Mutations in a nanobody designed against GldH

The target was the gliding motility lipoprotein GldH from Flavobacterium.

Target sequence: MKKILFVFAMLLLISCNGKTVYSESGDVPENRWQKADIKTYEFEIDQAATQYEIEVLMSYVYGSQVRPLPLIAEITYPDGQMRSSEFSLEFKNAGEDLGDCSGDFCDIAQKIPTQETLVPGKYKLRLMHNSNEPFVANVLNLGIRVSQLND

Starting nanobody, numbered sequentially along the chain: QVQLQESGGGLVQAGGSLRLSCATSTHLDSLSAMAWFRQAPGKEREFVAVLRLLFGRPDYANSVKNRFTISRDNAKNTVYLQMNSLKPEDTAVYYCAASLRGGFHRLEENYDNWGQGTQVTVSS

Predicted structure:
Amino acid sequence: MKKILFVFAMLLLISCNGKTVYSESGDVPENRWQKADIKTYEFEIDQAATQYEIEVLMSYVYGSQVRPLPLIAEITYPDGQMRSSEFSLEFKNAGEDLGDCSGDFCDIAQKIPTQETLVPGKYKLRLMHNSNEPFVANVLNLGIRVSQLND
Amino acid sequence: QVQLQESGGGLVQAGGSLRLSCATSTHLDSLSAMAWFRQAPGKEREFVAVLRLLFGRPDYANSVKNRFTISRDNAKNTVYLQMNSLKPEDTAVYYCAASLRGGFHRLEENYDNWGQGTQVTVSS
């Protein structure tokens, strides 16, 4: 009885939120994300055997992003190998905004598809859009966030 | 379940200032937004201010713009509402709220977690 209650209380205390280990963002020139504007990020993971996630961060004008935005993330791993992920940012679900919206602006964070386990070492990530347009309009800010997830 | 605790309310004369605090039980980085709402006697609860936490972007109701400032301290997992140039019309119970999901964060229905409220009374 006491051991079960103690274990339950310990599990509740271990249920913590994800911890940010790297975050970088910056303004998009003229609020237009040019196809040639490759965003480059460098970060380091120092703890093994822990799950991590990488998210794209974007700030945009409310109502301006109505279709999924195709993106490419090229990740150079600590072993020097480069792997590409093609994915889309989703801005709406059934007409409702997925971003954090107020006033004229929305902010969104969405996962970049990666392997579940990222090994310790230095990483380089290059982010670019893969739309058919020369630029994506009404984008104010872009970035990434790397978080250590709880087990 | 995110626990929220407001503090800093009280009685102040018109033209005065107060600073409200809202401490959370979780890291601010895990939240989408934190907001202040208020309810005056005989009125519905209304939006006051929101901080969208991903980029630290504030937004305000027109009635408080340029007088109130929402801010945060990540180390203390706390959001603040600095209220300057207070008017008798600002008298209300002030509620802190937190959201973990997207949507339009001026709407109280987008908030799943609420504090108990703190009374602010502005005398003329």

All structures and changes in binding were computed, not measured.

Design 1 introduced V50→I and F55→S into the starting nanobody, and its predicted binding was far worse. Both positions lay in CDR2. V50 had only grazed target S102, whereas F55 had rested against target S25, L57, M58, S59, D107 and N141. The variant could not be placed reliably on the target. Loss of the broad aromatic surface was the likelier cause, although the mutations were not tested separately.

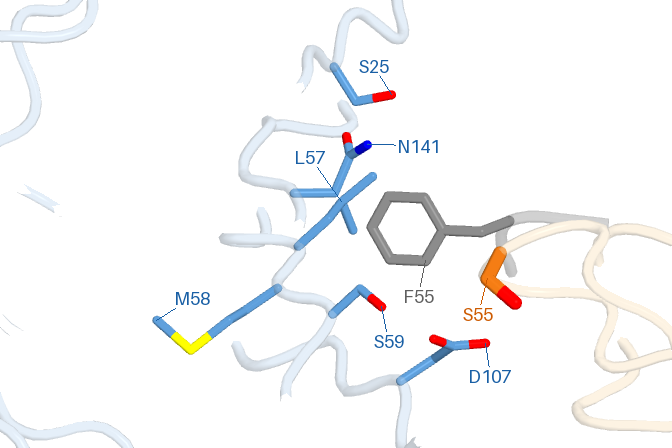
F55→S, overlaid on the earlier pose near target S25, L57, M58, S59, D107 and N141, with the old side chain gray, the new one orange and target residues blue. Each close-up shows one of several predicted models, with close polar atoms joined by dashes; the text follows the consensus of the predictions, so the two can differ.

In design 2, L54→D and G103→A greatly weakened the modelled binding. L54 in CDR2 had packed against target L57, D107, I108 and A109, while the backbone of binder G103 in CDR3 had hydrogen-bonded to the backbone of target G99 and C101. No dependable binding arrangement emerged. Aspartate may have been a poor match for a largely hydrophobic patch beside an acid, and alanine may have disturbed the backbone pairing.

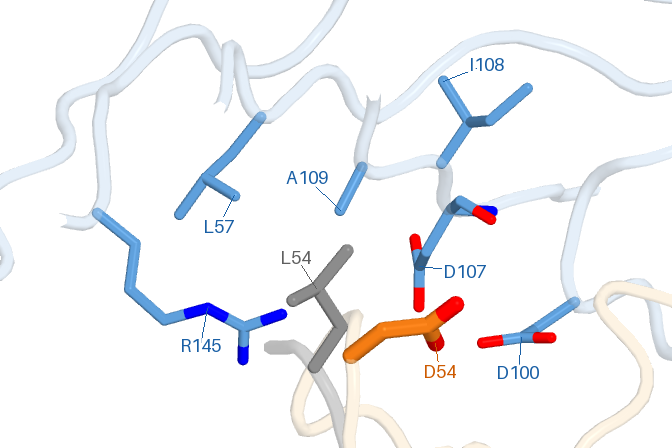
L54→D, overlaid on the earlier pose near target L57, D107, I108 and A109.

Design 3, bearing F55→L and G102→R, was predicted to form a much looser complex. L55 still reached target L57, S59 and D107 but lost S25, M58 and N141, suggesting that leucine could not cover the same area as a ring. In CDR3, R102 lay against target L98 and D100, which the glycine had only brushed, and neighbouring G103 lost its hydrogen bond to target G99. A new salt bridge from binder R57 to target D27 evidently did not compensate.

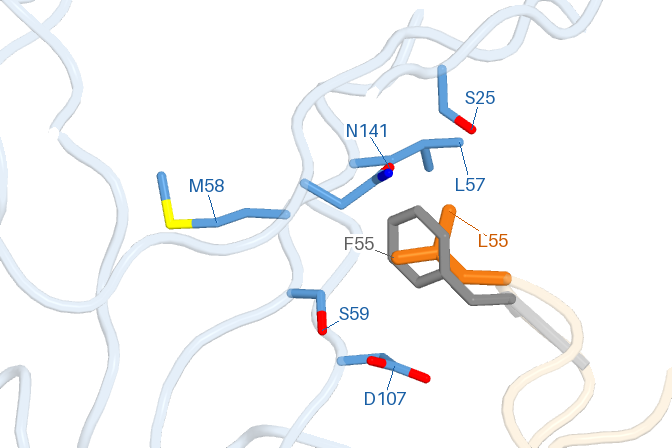
F55→L beside target S25, L57, M58, S59, D107 and N141.

For design 4, with R52→H and L54→F, the prediction was a large loss of affinity. R52 in CDR2 had formed a salt bridge with target D107, hydrogen-bonded to S102 and the D100 backbone, and packed against D100, C101 and F105. The variant's position on the target was uncertain. Histidine, shorter and mostly uncharged, probably could not sustain that network, and phenylalanine may have been too bulky at position 54.

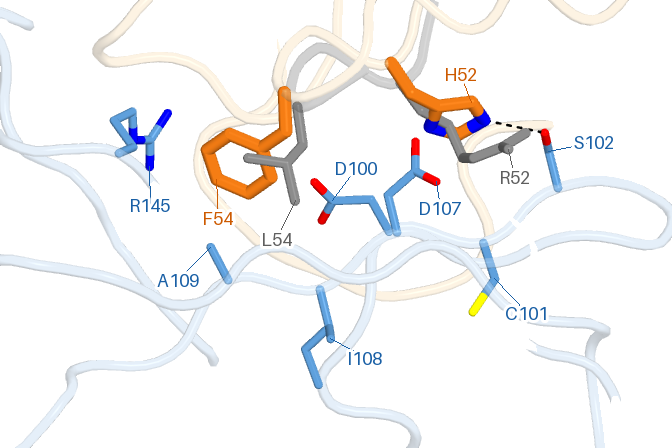
R52→H and L54→F near target D100, C101, S102, D107, I108 and A109.

Design 5 carried H105→K and L107→Y in CDR3, and its computed binding was better than that of the starting nanobody. H105 had hydrogen-bonded to target D100; K105 formed a salt bridge with it and kept the backbone hydrogen bond to target C101. Binder position 107 made no consistent contact as either residue. Charge pairing offered a plausible explanation, though an indirect effect of the tyrosine remained possible. This design became the current lead.

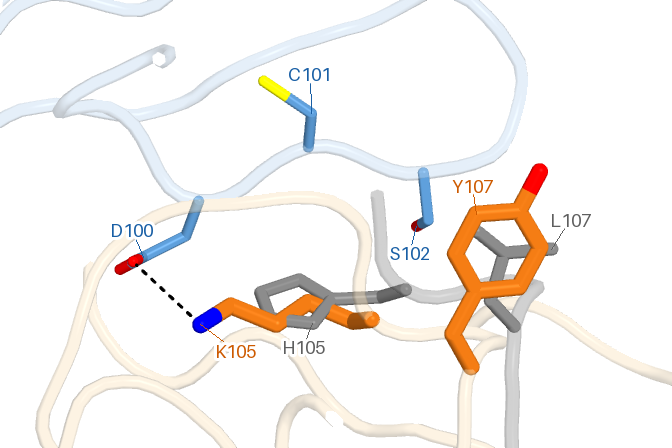
H105→K and L107→Y, shown with target D100, C101 and S102.

In design 6, L54→F and R101→M made predicted binding far weaker than in the current lead, and no reliable complex was obtained. R101 in CDR3 had only skimmed target D100, although its charge may have suited that acidic region. L54 had fitted against target L57, D107, I108 and A109. The repeated loss with F54 suggested limited room there, but each test included a second mutation.

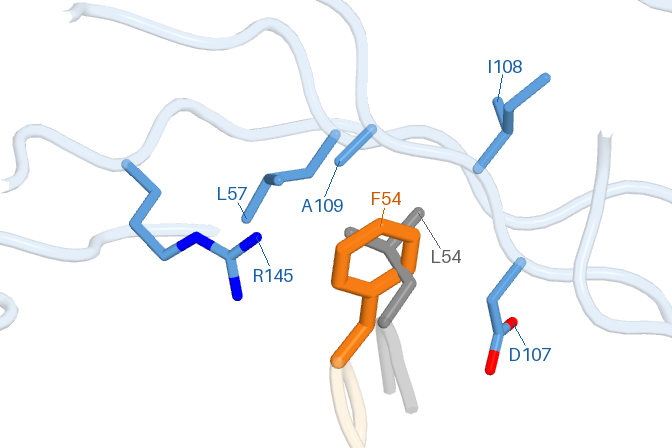
L54→F near target L57, D107, I108 and A109.

With S32→Y and D59→S, design 7 was expected to form a much looser complex. S32 in CDR1 had hydrogen-bonded to target D100 at the start but made only marginal contact in the current lead. D59 in CDR2 had hydrogen-bonded to target S102 and the backbone of target G103. The variant had no well-defined placement. Serine may have been too short to keep those bonds, or tyrosine may have fitted poorly beside D100.

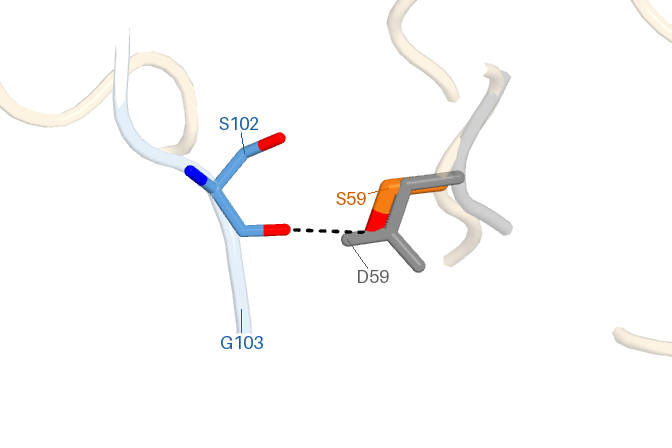
D59→S near target S102 and G103.

Design 8 combined S32→N and G102→K, giving a large predicted drop in affinity. N32 gained a hydrogen bond to target D100, and K102 lay against target L98. However, binder R52 lost both its packing on D100 and its hydrogen bond to that residue's backbone. As in design 3, a long side chain at binder position 102 coincided with lost contacts elsewhere, suggesting that glycine helped the loops fit together.

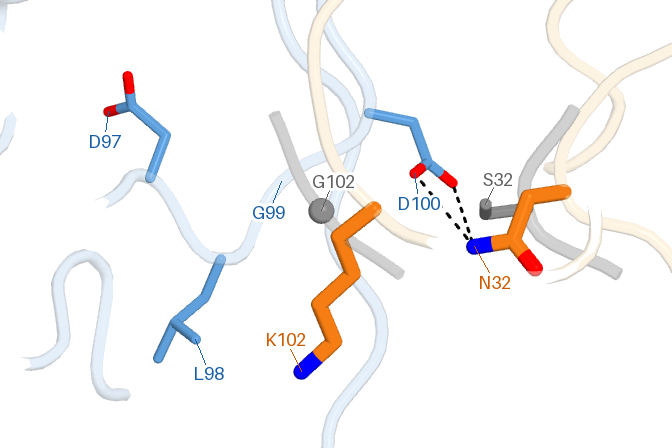
G102→K and S32→N beside target D97, L98, G99 and D100.

Design 9, with H27→N and R57→V, was judged equivalent to the current lead in predicted binding and was not retained. In CDR1, light contact with target C16, N17 and K19 shifted to equally light contact with N17, G18 and K19. In CDR2, R57 had grazed target D107 and N141, and V57 grazed only D107. Both positions appeared peripheral.

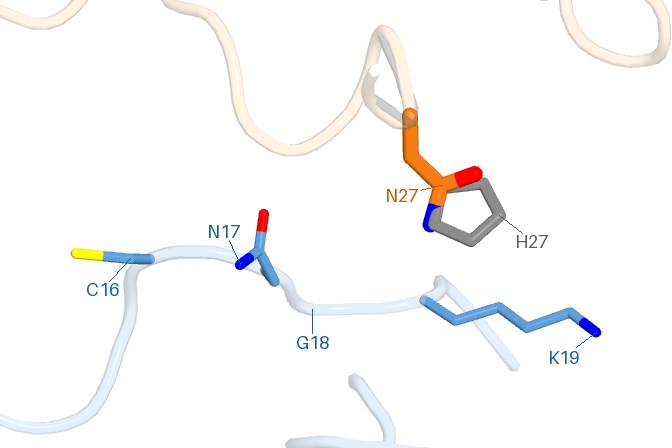
H27→N beside target C16, N17, G18 and K19.

In design 10, F104→Y and the reversion K105→H left modelled binding about the same, and the current lead stood. F104 in CDR3 had packed against target C101; Y104 also reached target Y62 and S102 and hydrogen-bonded to the backbone of target G103. H105 exchanged the salt bridge to target D100 for a hydrogen bond. A gain and a loss may have cancelled, or neither change may have mattered much.

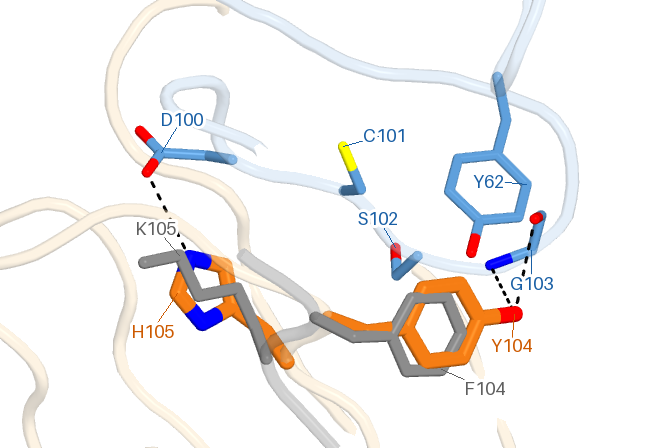
F104→Y and K105→H beside target Y62, D100, C101, S102 and G103.

Design 11, bearing S30→K and F104→N, was predicted to form a tighter complex. S30 in CDR1 had no persistent contact in the current lead, and K30 only brushed target G18. N104 kept little of the phenylalanine's contact with target C101. These contacts did not explain the gain, but they suggested that a ring at position 104 was dispensable. This design became the current lead.

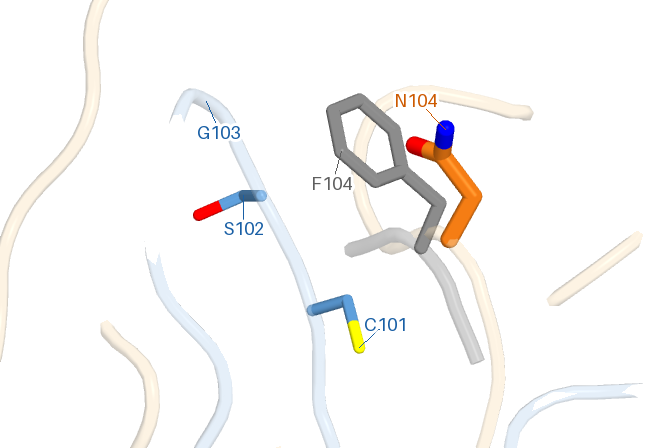
F104→N near target C101, S102 and G103.

For design 12, with F55→H and G103→H, the prediction was a large loss of affinity, and the variant could not be positioned with confidence. The smaller, more polar ring at position 55 may have covered the patch around target L57 and M58 poorly. Histidine at binder position 103 also added bulk where glycine had paired with the backbone of target G99 and C101.

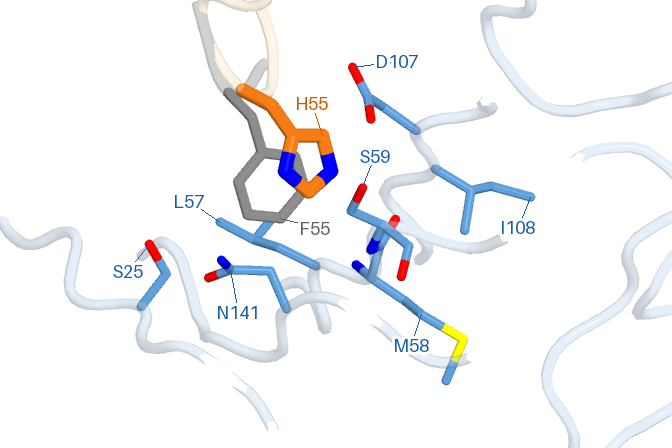
F55→H, overlaid on the earlier pose near target S25, L57, M58, S59, D107 and N141.

Design 13 carried S32→R and L54→I, and its computed binding was better. Where serine had scarcely reached target D100, R32 packed against it, formed a salt bridge with it and hydrogen-bonded to the backbone of target L98. I54 preserved the leucine's contacts with target L57, D107, I108 and A109, and binder G103 gained a backbone hydrogen bond to target D97. Arginine's reach and charge were the most evident explanation, although isoleucine may have contributed. This design became the current lead.

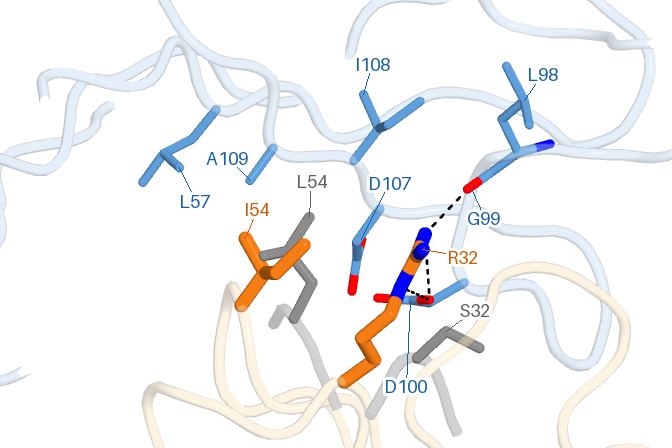
L54→I and S32→R beside target L57, L98, D100, D107, I108 and A109.

In design 14, F55→Y and G103→S weakened predicted binding. Y55 lost contact with target S25 but kept the remaining packing and added hydrogen bonds to the N141 side chain and the backbone of L57, M58 and N141. Binder R57 also gained a hydrogen bond to target S59. S103 stayed paired with target G99 and C101 but lost D97. The new bonds may not have repaid the cost of burying a hydroxyl or of replacing the flexible glycine.

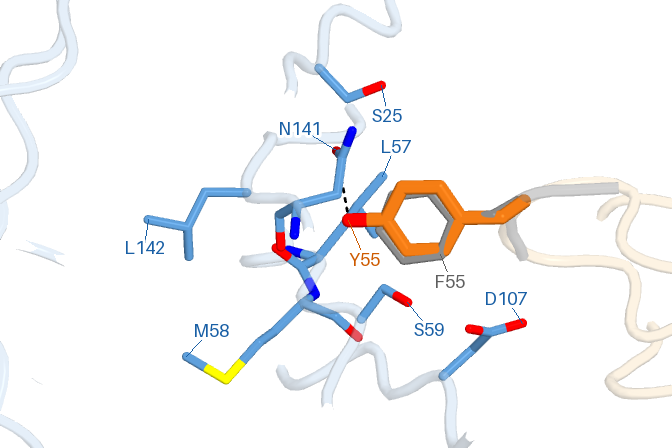
F55→Y beside target S25, L57, M58, S59, D107 and N141.

With R32→Y and F55→N, design 15 was expected to form a much looser complex. Y32 still lay against target D100 but lost the salt bridge and the hydrogen bond to target L98. N55 hydrogen-bonded to target S59 and D107, yet its packing shrank to D107 alone. Polar contacts apparently could not replace the charge pairing and aromatic coverage lost together.

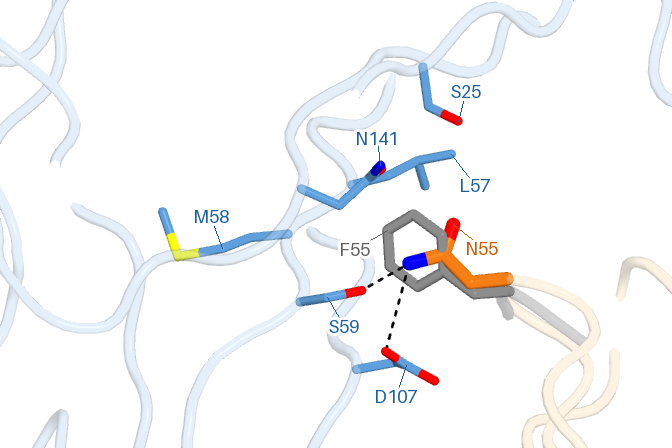
F55→N beside target S25, L57, M58, S59, D107 and N141.

Design 13 was the best overall, with a confidently modelled interface and far better predicted binding than the starting nanobody. It carried S30→K, S32→R, L54→I, F104→N, H105→K and L107→Y.

Final sequence: QVQLQESGGGLVQAGGSLRLSCATSTHLDKLRAMAWFRQAPGKEREFVAVLRLIFGRPDYANSVKNRFTISRDNAKNTVYLQMNSLKPEDTAVYYCAASLRGGNKRYEENYDNWGQGTQVTVSS

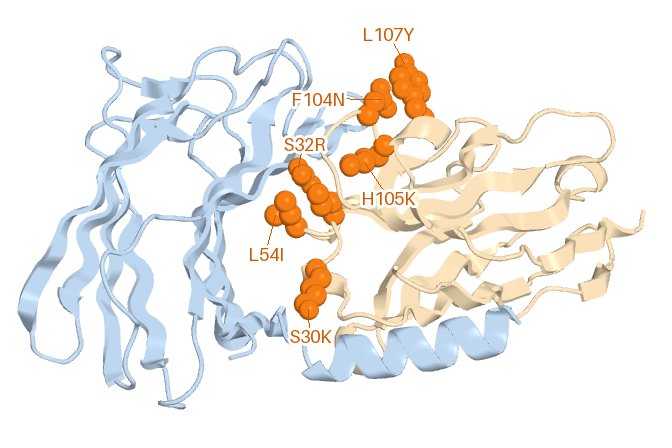
The final complex, with the target pale blue, the binder pale orange and side chains that differ from the start as orange spheres.

Taken together, the predictions favored a binder that met the acidic D97–D107 stretch of GldH with long, positively charged side chains: R32 and K105 against target D100, and R52 against target D107. Histidine remained workable at position 105 alongside Y104. Binder G103 paired with the backbone of this stretch, and D59 hydrogen-bonded to target S102 and G103. On the adjoining strands, the predictions favored leucine or isoleucine at binder position 54 and phenylalanine at 55. At the edge, binder D29 hydrogen-bonded to target T20 and K30 packed against target N17 and G18, while binder positions 27, 57 and 104 tolerated change.

Because mutations were always paired, individual effects remained inferences. With that limit, the predictions argued against replacing binder R52, F55, D59 or R101, adding side chains at G102 or G103, placing an acid or a ring at position 54, or using tyrosine or asparagine at position 32.